The starting design is a nanobody that sits against its target using all three CDR loops and a little framework. Its CDR3 reaches an aromatic and basic patch, while arginines in CDR1 and CDR2 meet acidic residues. The target is a DUF402 domain-containing protein from a Lachnospiraceae bacterium.

Target sequence: MDINGLKLYRRRFIPDELTWLKDDEILRLDDELMITRWQSLRPRRDFDGGISVFFLKEGWKVSKILDRDGNVLHWYCDIIDIVKNEEENSLTYEDLLFDVVVSPSGKVKVLDCDEAAQAFEQGLITKEQLIHALKAMHELLEVIYHSRFDRLQAIVESYDGTSSQSL

Starting nanobody: QVQLVESGGGLVQAGGSLRLSCAASGIPVSRFPMGWYRQAPGKERELVAGIERVEETPYYADSVKGRFTISRDNAKNTVYLQMNSLKPEDTAVYYCAAARDPYSYVMYWGQGTQVTVSS

Computed backbone of the complex, before any changes:
Amino acid sequence: MDINGLKLYRRRFIPDELTWLKDDEILRLDDELMITRWQSLRPRRDFDGGISVFFLKEGWKVSKILDRDGNVLHWYCDIIDIVKNEEENSLTYEDLLFDVVVSPSGKVKVLDCDEAAQAFEQGLITKEQLIHALKAMHELLEVIYHSRFDRLQAIVESYDGTSSQSL
Amino acid sequence: QVQLVESGGGLVQAGGSLRLSCAASGIPVSRFPMGWYRQAPGKERELVAGIERVEETPYYADSVKGRFTISRDNAKNTVYLQMNSLKPEDTAVYYCAAARDPYSYVMYWGQGTQVTVSS
């Protein structure tokens, strides 16, 4: 994979969508991590953009979500799978539906287990995808519950305020 | 396909009230950040009110805070905007919107409903 000219895509299964994330800045890409910076195409009062770290081996995407004033709104964790295409120099991450959200106060919410079950029952995701998502989510929750989430946040924070040109 | 259909607009005198409804299909409103935007003639579309899936506390533009209330009914797959103490400057086309993406906004939009506030 070459970070220069890399095409980044997001695949969703509900609804079925493939989105080219052409405006996302790719700050780092290696075998373990991909780091992106992005901003809303249409800002909301309490949200204007953020930093995402893709833990490529773990199947996690950890995003720092900011409000318009630059304060942390929440930490949004997606459970993902990665599909690489070397010929096209492209990377697609597949959103496997489960989400874990951590508030600034430390409150933790797990979202969309019911939708993931429905997606499997409707044949929209495979058994292998569901098992991977459950294992990846379990590992993420172990990190959070055993007070190690700060280690993931520190990676995101090391790119906070960093110019895209410094990488 | 995702569809958002607004209703409940109309003509109302200043100080009056209207309730807008946004019926959604193709997405569950419980899973998506939902919002109301408005566009007056010659102006850019602006955020009026929103409700996150994660943050259960709604948020509002300063110009409508205390007068408007956003809510949703997950069983009916519908989002509402209760508009009280309406002013002539609230006159606009009101759009329901659903955000797909916390890090690269793709919005689904309704067709809009006209609200006209007469003095």
């Amino acid at each position: 994979m070459d970070i220069n000219g890399l095409k980044l895509y997001r695949r969703r299964f509900i609804p079925d969508e493939l989105t080219w994330l052409k405006d996302d800045e790719i700050l780092r890409l290696d075998d373990e991590l991909m780091i992106t910076r992005w901003q809303s195409l249409r800002p909301r009062r309490d949200f204007d953009g953020g930093i995402s770290v893709f833990f490529l081996k773990e199947g996690w995407k950890v995003s720092k979500i900011l409000d318009r004033d630059g304060n942390v709104l929440h930490w949004y964790c997606d459970i993902i799978d990665i599909v690489k295409n070397e010929e096209e120099n492209s990377l697609t991450y597949e959103d496997l539906l489960f989400d874990v959200v951590v508030s600034p106060s430390g409150k933790v919410k797990v979202l969309d287990c019911d939708e993931a079950a429905q997606a499997f029952e409707q044949g929209l995701i495979t058994k292998e995808q569901l098992i991977h998502a459950l294992k990846a989510m379990h590992e993420l929750l172990e990190v959070i519950y055993h007070s190690r989430f700060d280690r993931l946040q520190a990676i995101v924070e090391s790119y906070d305020g960093t110019s895209s040109q410094s990488l | 396909q995702v569809q958002l259909v607004e209703s409940g607009g109309g003509l109302v005198q200043a100080g009056g009230s209207l309730r807008l409804s946004c019926a959604a299909s193709g997405i569950p409103v419980s899973r998506f950040p939902m919002g109301w935007y408005r566009q007056a003639p010659g102006k850019e579309r602006e955020l009026v009110a929103g409700i996150e899936r994660v943050e259960e506390t709604p948020y509002y533009a300063d110009s409508v805070k205390g007068r408007f209330t956003i809510s949703r009914d997950n069983a009916k797959n519908t989002v509402y905007l209760q508009m009280n103490s309406l002013k002539p400057e609230d006159t606009a086309v009101y759009y329901c919107a659903a955000a797909r993406d916390p890090y690269s906004y793709v919005m689904y939009w309704g067709q809009g409903t006209q609200v006209t506030v007469s003095s």

Every structure and outcome here is a computed view of the interface, with nothing measured in a lab. Numbering runs sequentially along each chain, not by an antibody scheme. Mutations are always in the nanobody, and the starting design is our first lead.

Should we prioritize R53K, R100H, Y103L and Y105G together? R53 pairs with target D112, R100 with target E17, Y103 rests on target W38 and K61, and Y105 grazes target L41.

Prediction: No, binding falls. The model cannot place this mutant reliably, and no single mutation can be blamed.

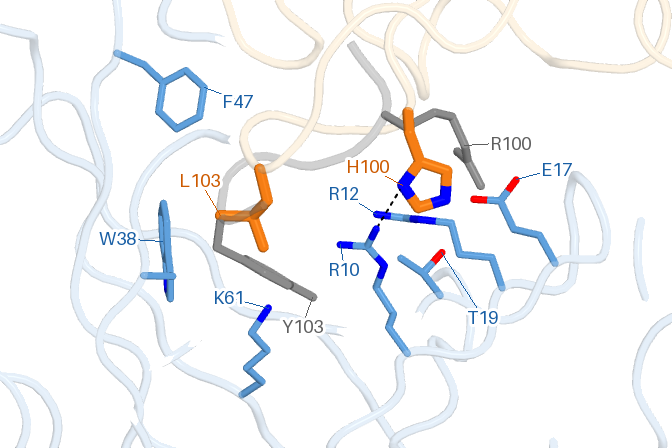
Y103L and R100H near target R12, E17, W38 and K61, with old side chains gray, new ones orange and target residues blue. In every panel, a dashed line is a polar contact in that particular model; the text counts only contacts that most of the models share.

Is E52D with V54T, R100Q and Y105Q an improvement or a regression? Besides the R100 and Y105 contacts, this involves E52's salt bridge to target R44 and V54's packing on target H74 and V101.

Prediction: A regression, again without a dependable pose. Losing R100's charge may contribute.

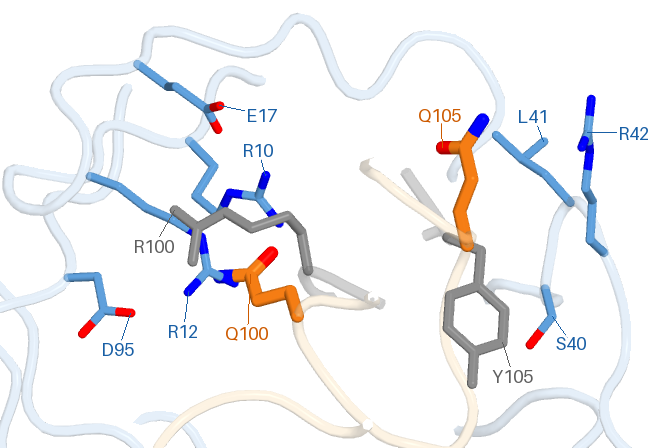
Y105Q and R100Q laid onto the earlier pose, near target R12, E17 and L41.

What is the verdict on R31K, P33I and A99Q? R31 in CDR1 bridges to target D112 and E115, close to the like-charged target R12. The other two have no steady contact.

Prediction: Favorable, with stronger binding and a shifted pose. K31 bridges to target D112 and D114, and Q99 hydrogen-bonds to target R42. R100 now reaches target D112 and E115, and Y103 gains target Y76. Better charge pairing may explain it, though the three mutations share the credit. This becomes the current lead.

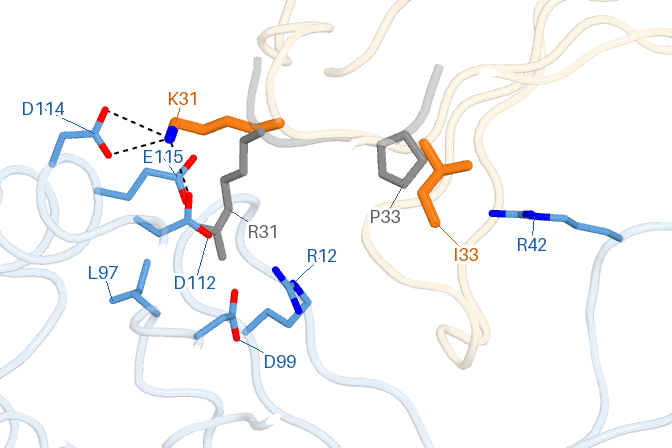
R31K and P33I near target R42, D112, D114 and E115.

Does R53Y tighten or loosen the complex? R53 in CDR2 lies against target L111 and pairs with target D112.

Prediction: It loosens it. Y53 hydrogen-bonds to target Y76, but the salt bridge goes, and Y103 loses target I65 and Y76. A neutral ring seems a poor substitute beside an aspartate.

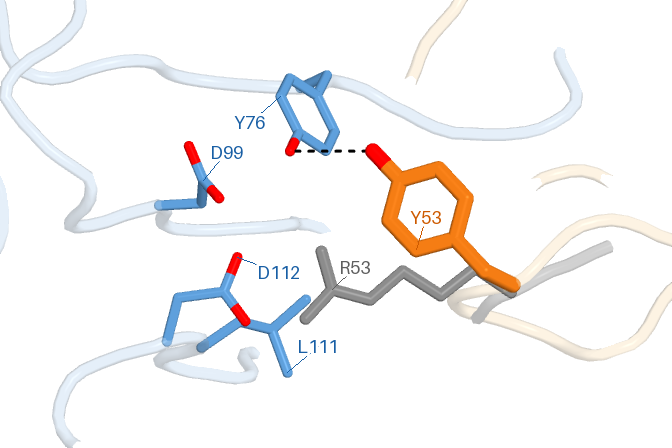
R53Y near target Y76, L111 and D112.

Would we be glad or sorry to order P28F, I33L, R53G and R100K together? P28 and I33 have no steady partners, while both arginines bind the target's acidic patch.

Prediction: Sorry, as binding gets much worse and no trustworthy pose emerges. Glycine removes R53's side chain, and lysine may not reproduce R100's hydrogen bonding.

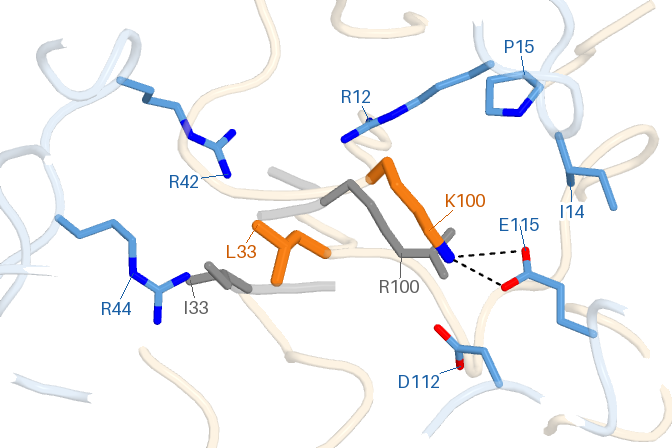
R100K and I33L near target R12, I14, D112 and E115.

Should we prioritize Y105K? In the current lead, this CDR3 tyrosine lies across target T19, L21, D24 and L41, hydrogen-bonding to target D24.

Prediction: Yes, binding rises. K105 stays against target T19 and L21, forms a salt bridge with target D24 and hydrogen-bonds to the backbone of target Q39. Lysine probably fits because it offers a greasy stem and a charged tip. We carry it forward.

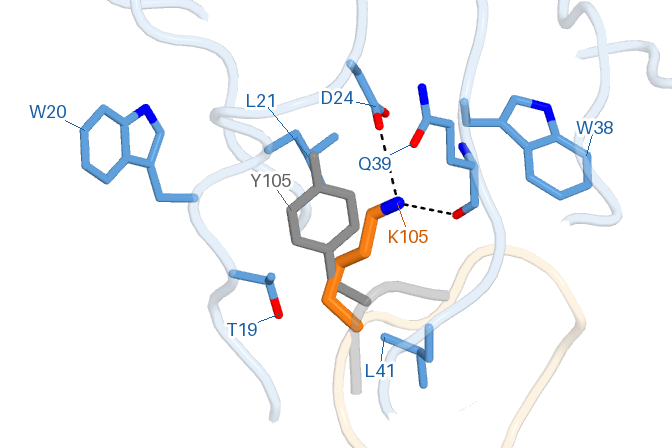
Y105K near target T19, L21, D24 and Q39.

Is P28S an improvement or a regression? This CDR1 proline makes no lasting target contact.

Prediction: Neither, it performs on par. Serine also stays clear of the target, and the current lead stands.

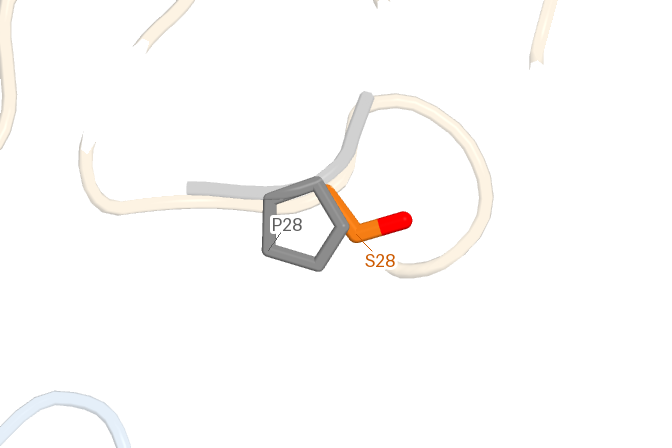
P28S, with no target residue close enough to draw.

What is the verdict on E52D, D101Q and Y103N? E52 now touches target L73, and D101 pairs with target R10 and R12. Y103 fills a pocket of target W38, K61, S63, I65 and Y76.

Prediction: Strongly unfavorable, and the pose moves. D52 and Q101 find hydrogen bonds, but the salt bridges at 101 vanish and N103 keeps only target W38. The new bonds apparently cannot make up the loss.

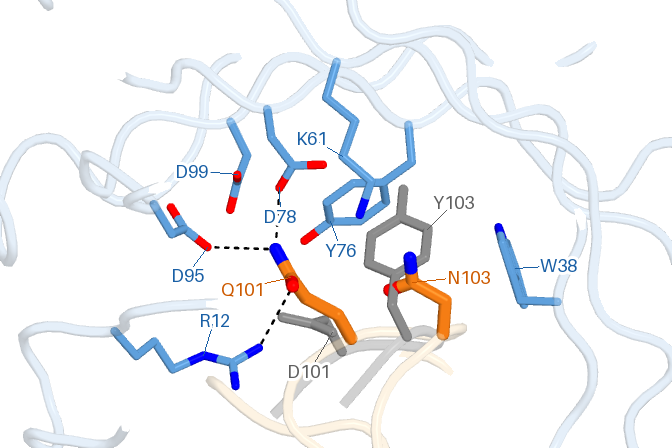
Y103N and D101Q near target R12, W38, K61 and D78.

Does R53G with E56L and P102L tighten or loosen the complex? R53 holds target L111 and D112, E56 has no steady partner, and P102 nestles against target I65 and Y76.

Prediction: It loosens it greatly, leaving no convincing pose. Either contact-making position could be responsible.

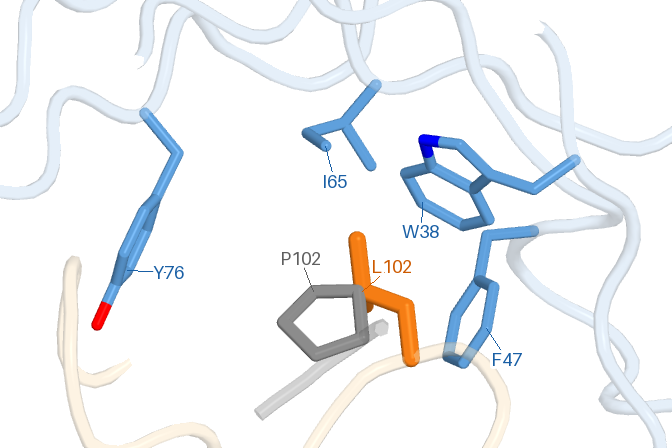
P102L near target W38, I65 and Y76.

Would we be glad or sorry to order K31R, R53N, D101G and Y103D together? The first three residues make salt bridges, and Y103 occupies the pocket at target W38.

Prediction: Sorry, as binding drops sharply and the placement is uncertain. Removing two charged anchors and the ring together is plausibly too much.

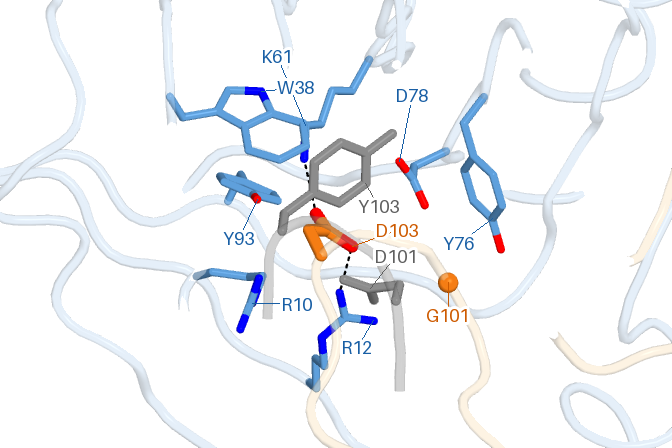
Y103D and D101G near target R10, R12, W38 and K61.

Should we prioritize Y59H? Y59 in CDR2 leans on target R68.

Prediction: No particular reason, since binding is about unchanged. H59 only brushes that arginine, suggesting the contact matters little. We keep tyrosine.

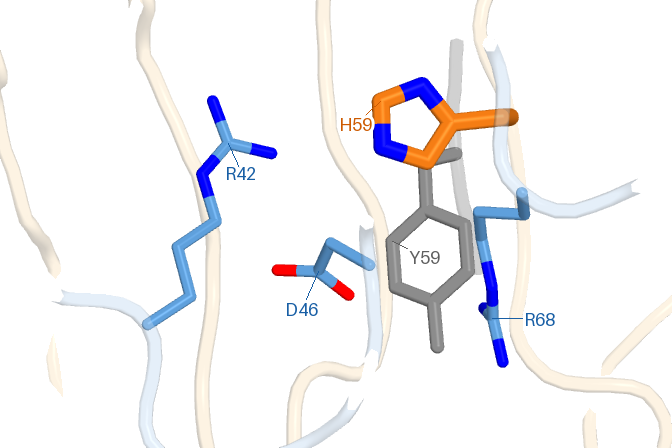
Y59H near target R42, D46 and R68.

Is P102I an improvement or a regression? This CDR3 proline sits against target I65 and Y76.

Prediction: A large regression. I102 touches target W38 and I65, the pose shifts, and R53 leaves target L111. Isoleucine is hydrophobic too, so proline's compact ring and backbone constraint probably matter.

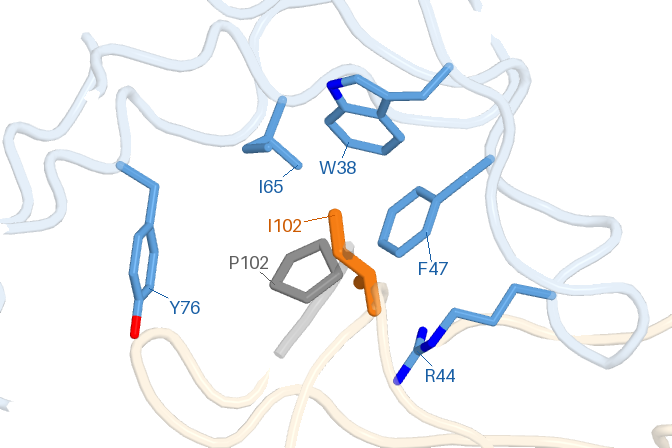
P102I near target W38, I65 and Y76.

What is the verdict on Y59K, P102V, Y103T and S104N? Y59 touches target R68, P102 and Y103 share the aromatic pocket, and S104 skims target R10, E17 and L41.

Prediction: Unfavorable. K59 finds no partner, while N104 and the T103 backbone hydrogen-bond to target R10. Both V102 and T103 touch target W38 but lose target Y76, so a less well filled pocket may be the cause.

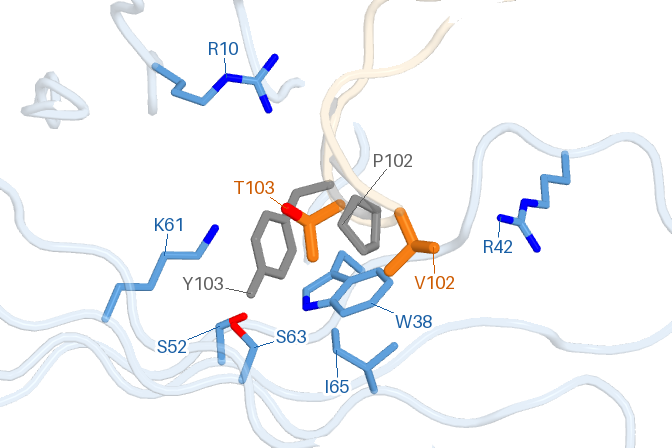
Y103T and P102V near target R10, W38, K61 and I65.

Does Y59R tighten or loosen the complex? The tyrosine still rests on target R68.

Prediction: Neither, to any real degree. R59 lies against target L73 but approaches the like-charged target R42, effects that may cancel. The current lead stays.

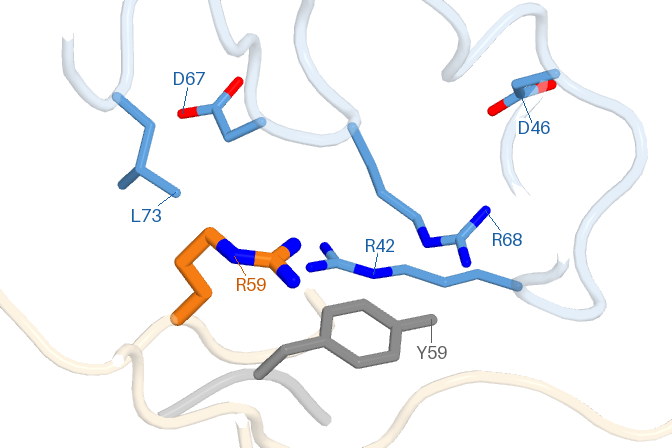
Y59R near target R42, R68 and L73.

Would we be glad or sorry to order P28S, F32L, Y103Q and Y108R together? P28 is free, F32 touches target P15, Y103 fills its pocket, and Y108 hydrogen-bonds to target E17.

Prediction: Glad, as binding improves. S28, L32 and R108 make no steady contacts, but Q103 keeps target W38 and hydrogen-bonds to target S52, K61 and S63. V54 also gains target L111. The glutamine's network is a plausible cause, though it is not isolated here. All four enter the current lead.

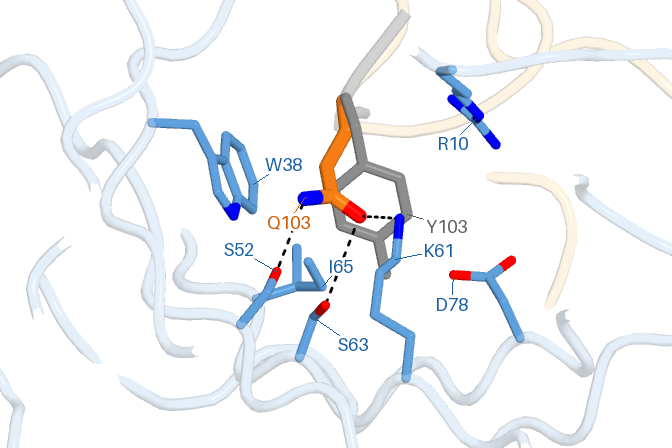
Y103Q near target W38, S52, K61 and S63.

Should we prioritize E55F, Y59W and Q103N together? E55 pairs with target K107, Y59 touches target R68, and Q103 holds its polar network.

Prediction: No, binding falls steeply and the pose changes. F55 trades its salt bridge for packing on target V101, S103, K107 and K109, and W59 keeps target R68. N103 loses the hydrogen bonds, a possible culprit.

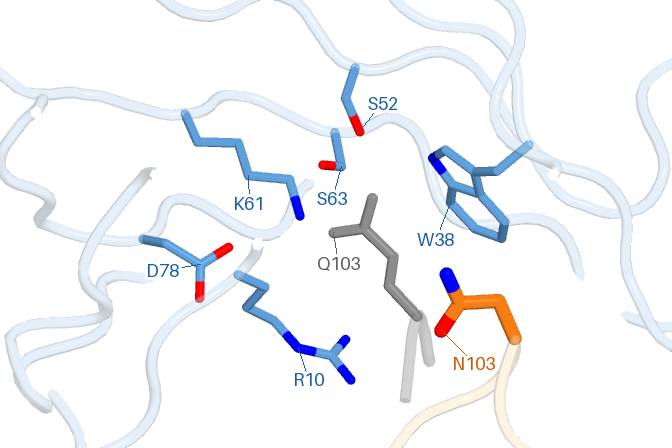
Q103N near target W38, S52, K61 and S63.

Is Q103N alone an improvement or a regression? Q103 rests on target W38 and bonds to target S52, K61 and S63.

Prediction: A large regression. N103 retains only target W38, and K105 slips off target T19 and L21. Asparagine has the same amide but is one carbon shorter, so reach is the likely issue.

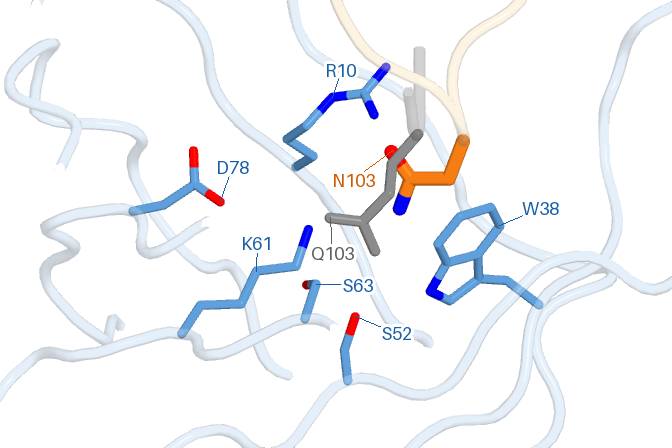
Q103N alone, near target R10, W38, S52, K61 and S63.

The best design overall carries P28S, R31K, F32L, P33I, A99Q, Y103Q, Y105K and Y108R. It is predicted to bind far better than the start, with moderate confidence in its interface.

Final nanobody: QVQLVESGGGLVQAGGSLRLSCAASGISVSKLIMGWYRQAPGKERELVAGIERVEETPYYADSVKGRFTISRDNAKNTVYLQMNSLKPEDTAVYYCAAQRDPQSKVMRWGQGTQVTVSS

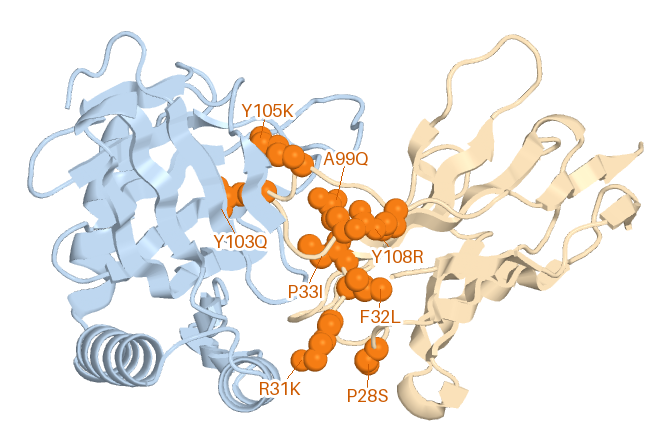
The final complex, with the target pale blue, the nanobody pale orange and changed side chains as orange spheres.

So what does this target want? The predictions favor a CDR3 with proline at 102 against target I65 and Y76, glutamine at 103 reaching target S52, K61 and S63, and lysine at 105 spanning target L21 and D24. Tyrosine also serves at 103.

They also favor matched charges: nanobody K31, R53 and R100 facing the acidic patch of target D112, D114 and E115, and nanobody D101 facing target R10 and R12. In CDR2, E52 and E55 pair with target R42 and K107, while V54 adds hydrophobic packing. Among these residues, only R53 is tested alone, so the case for the others is less direct.

Position 28 tolerates serine, and position 59 tolerates histidine or arginine. The changes to avoid, by these predictions, are shortening 103 to asparagine, exchanging the proline at 102 for a branched side chain, and removing the charge at 53.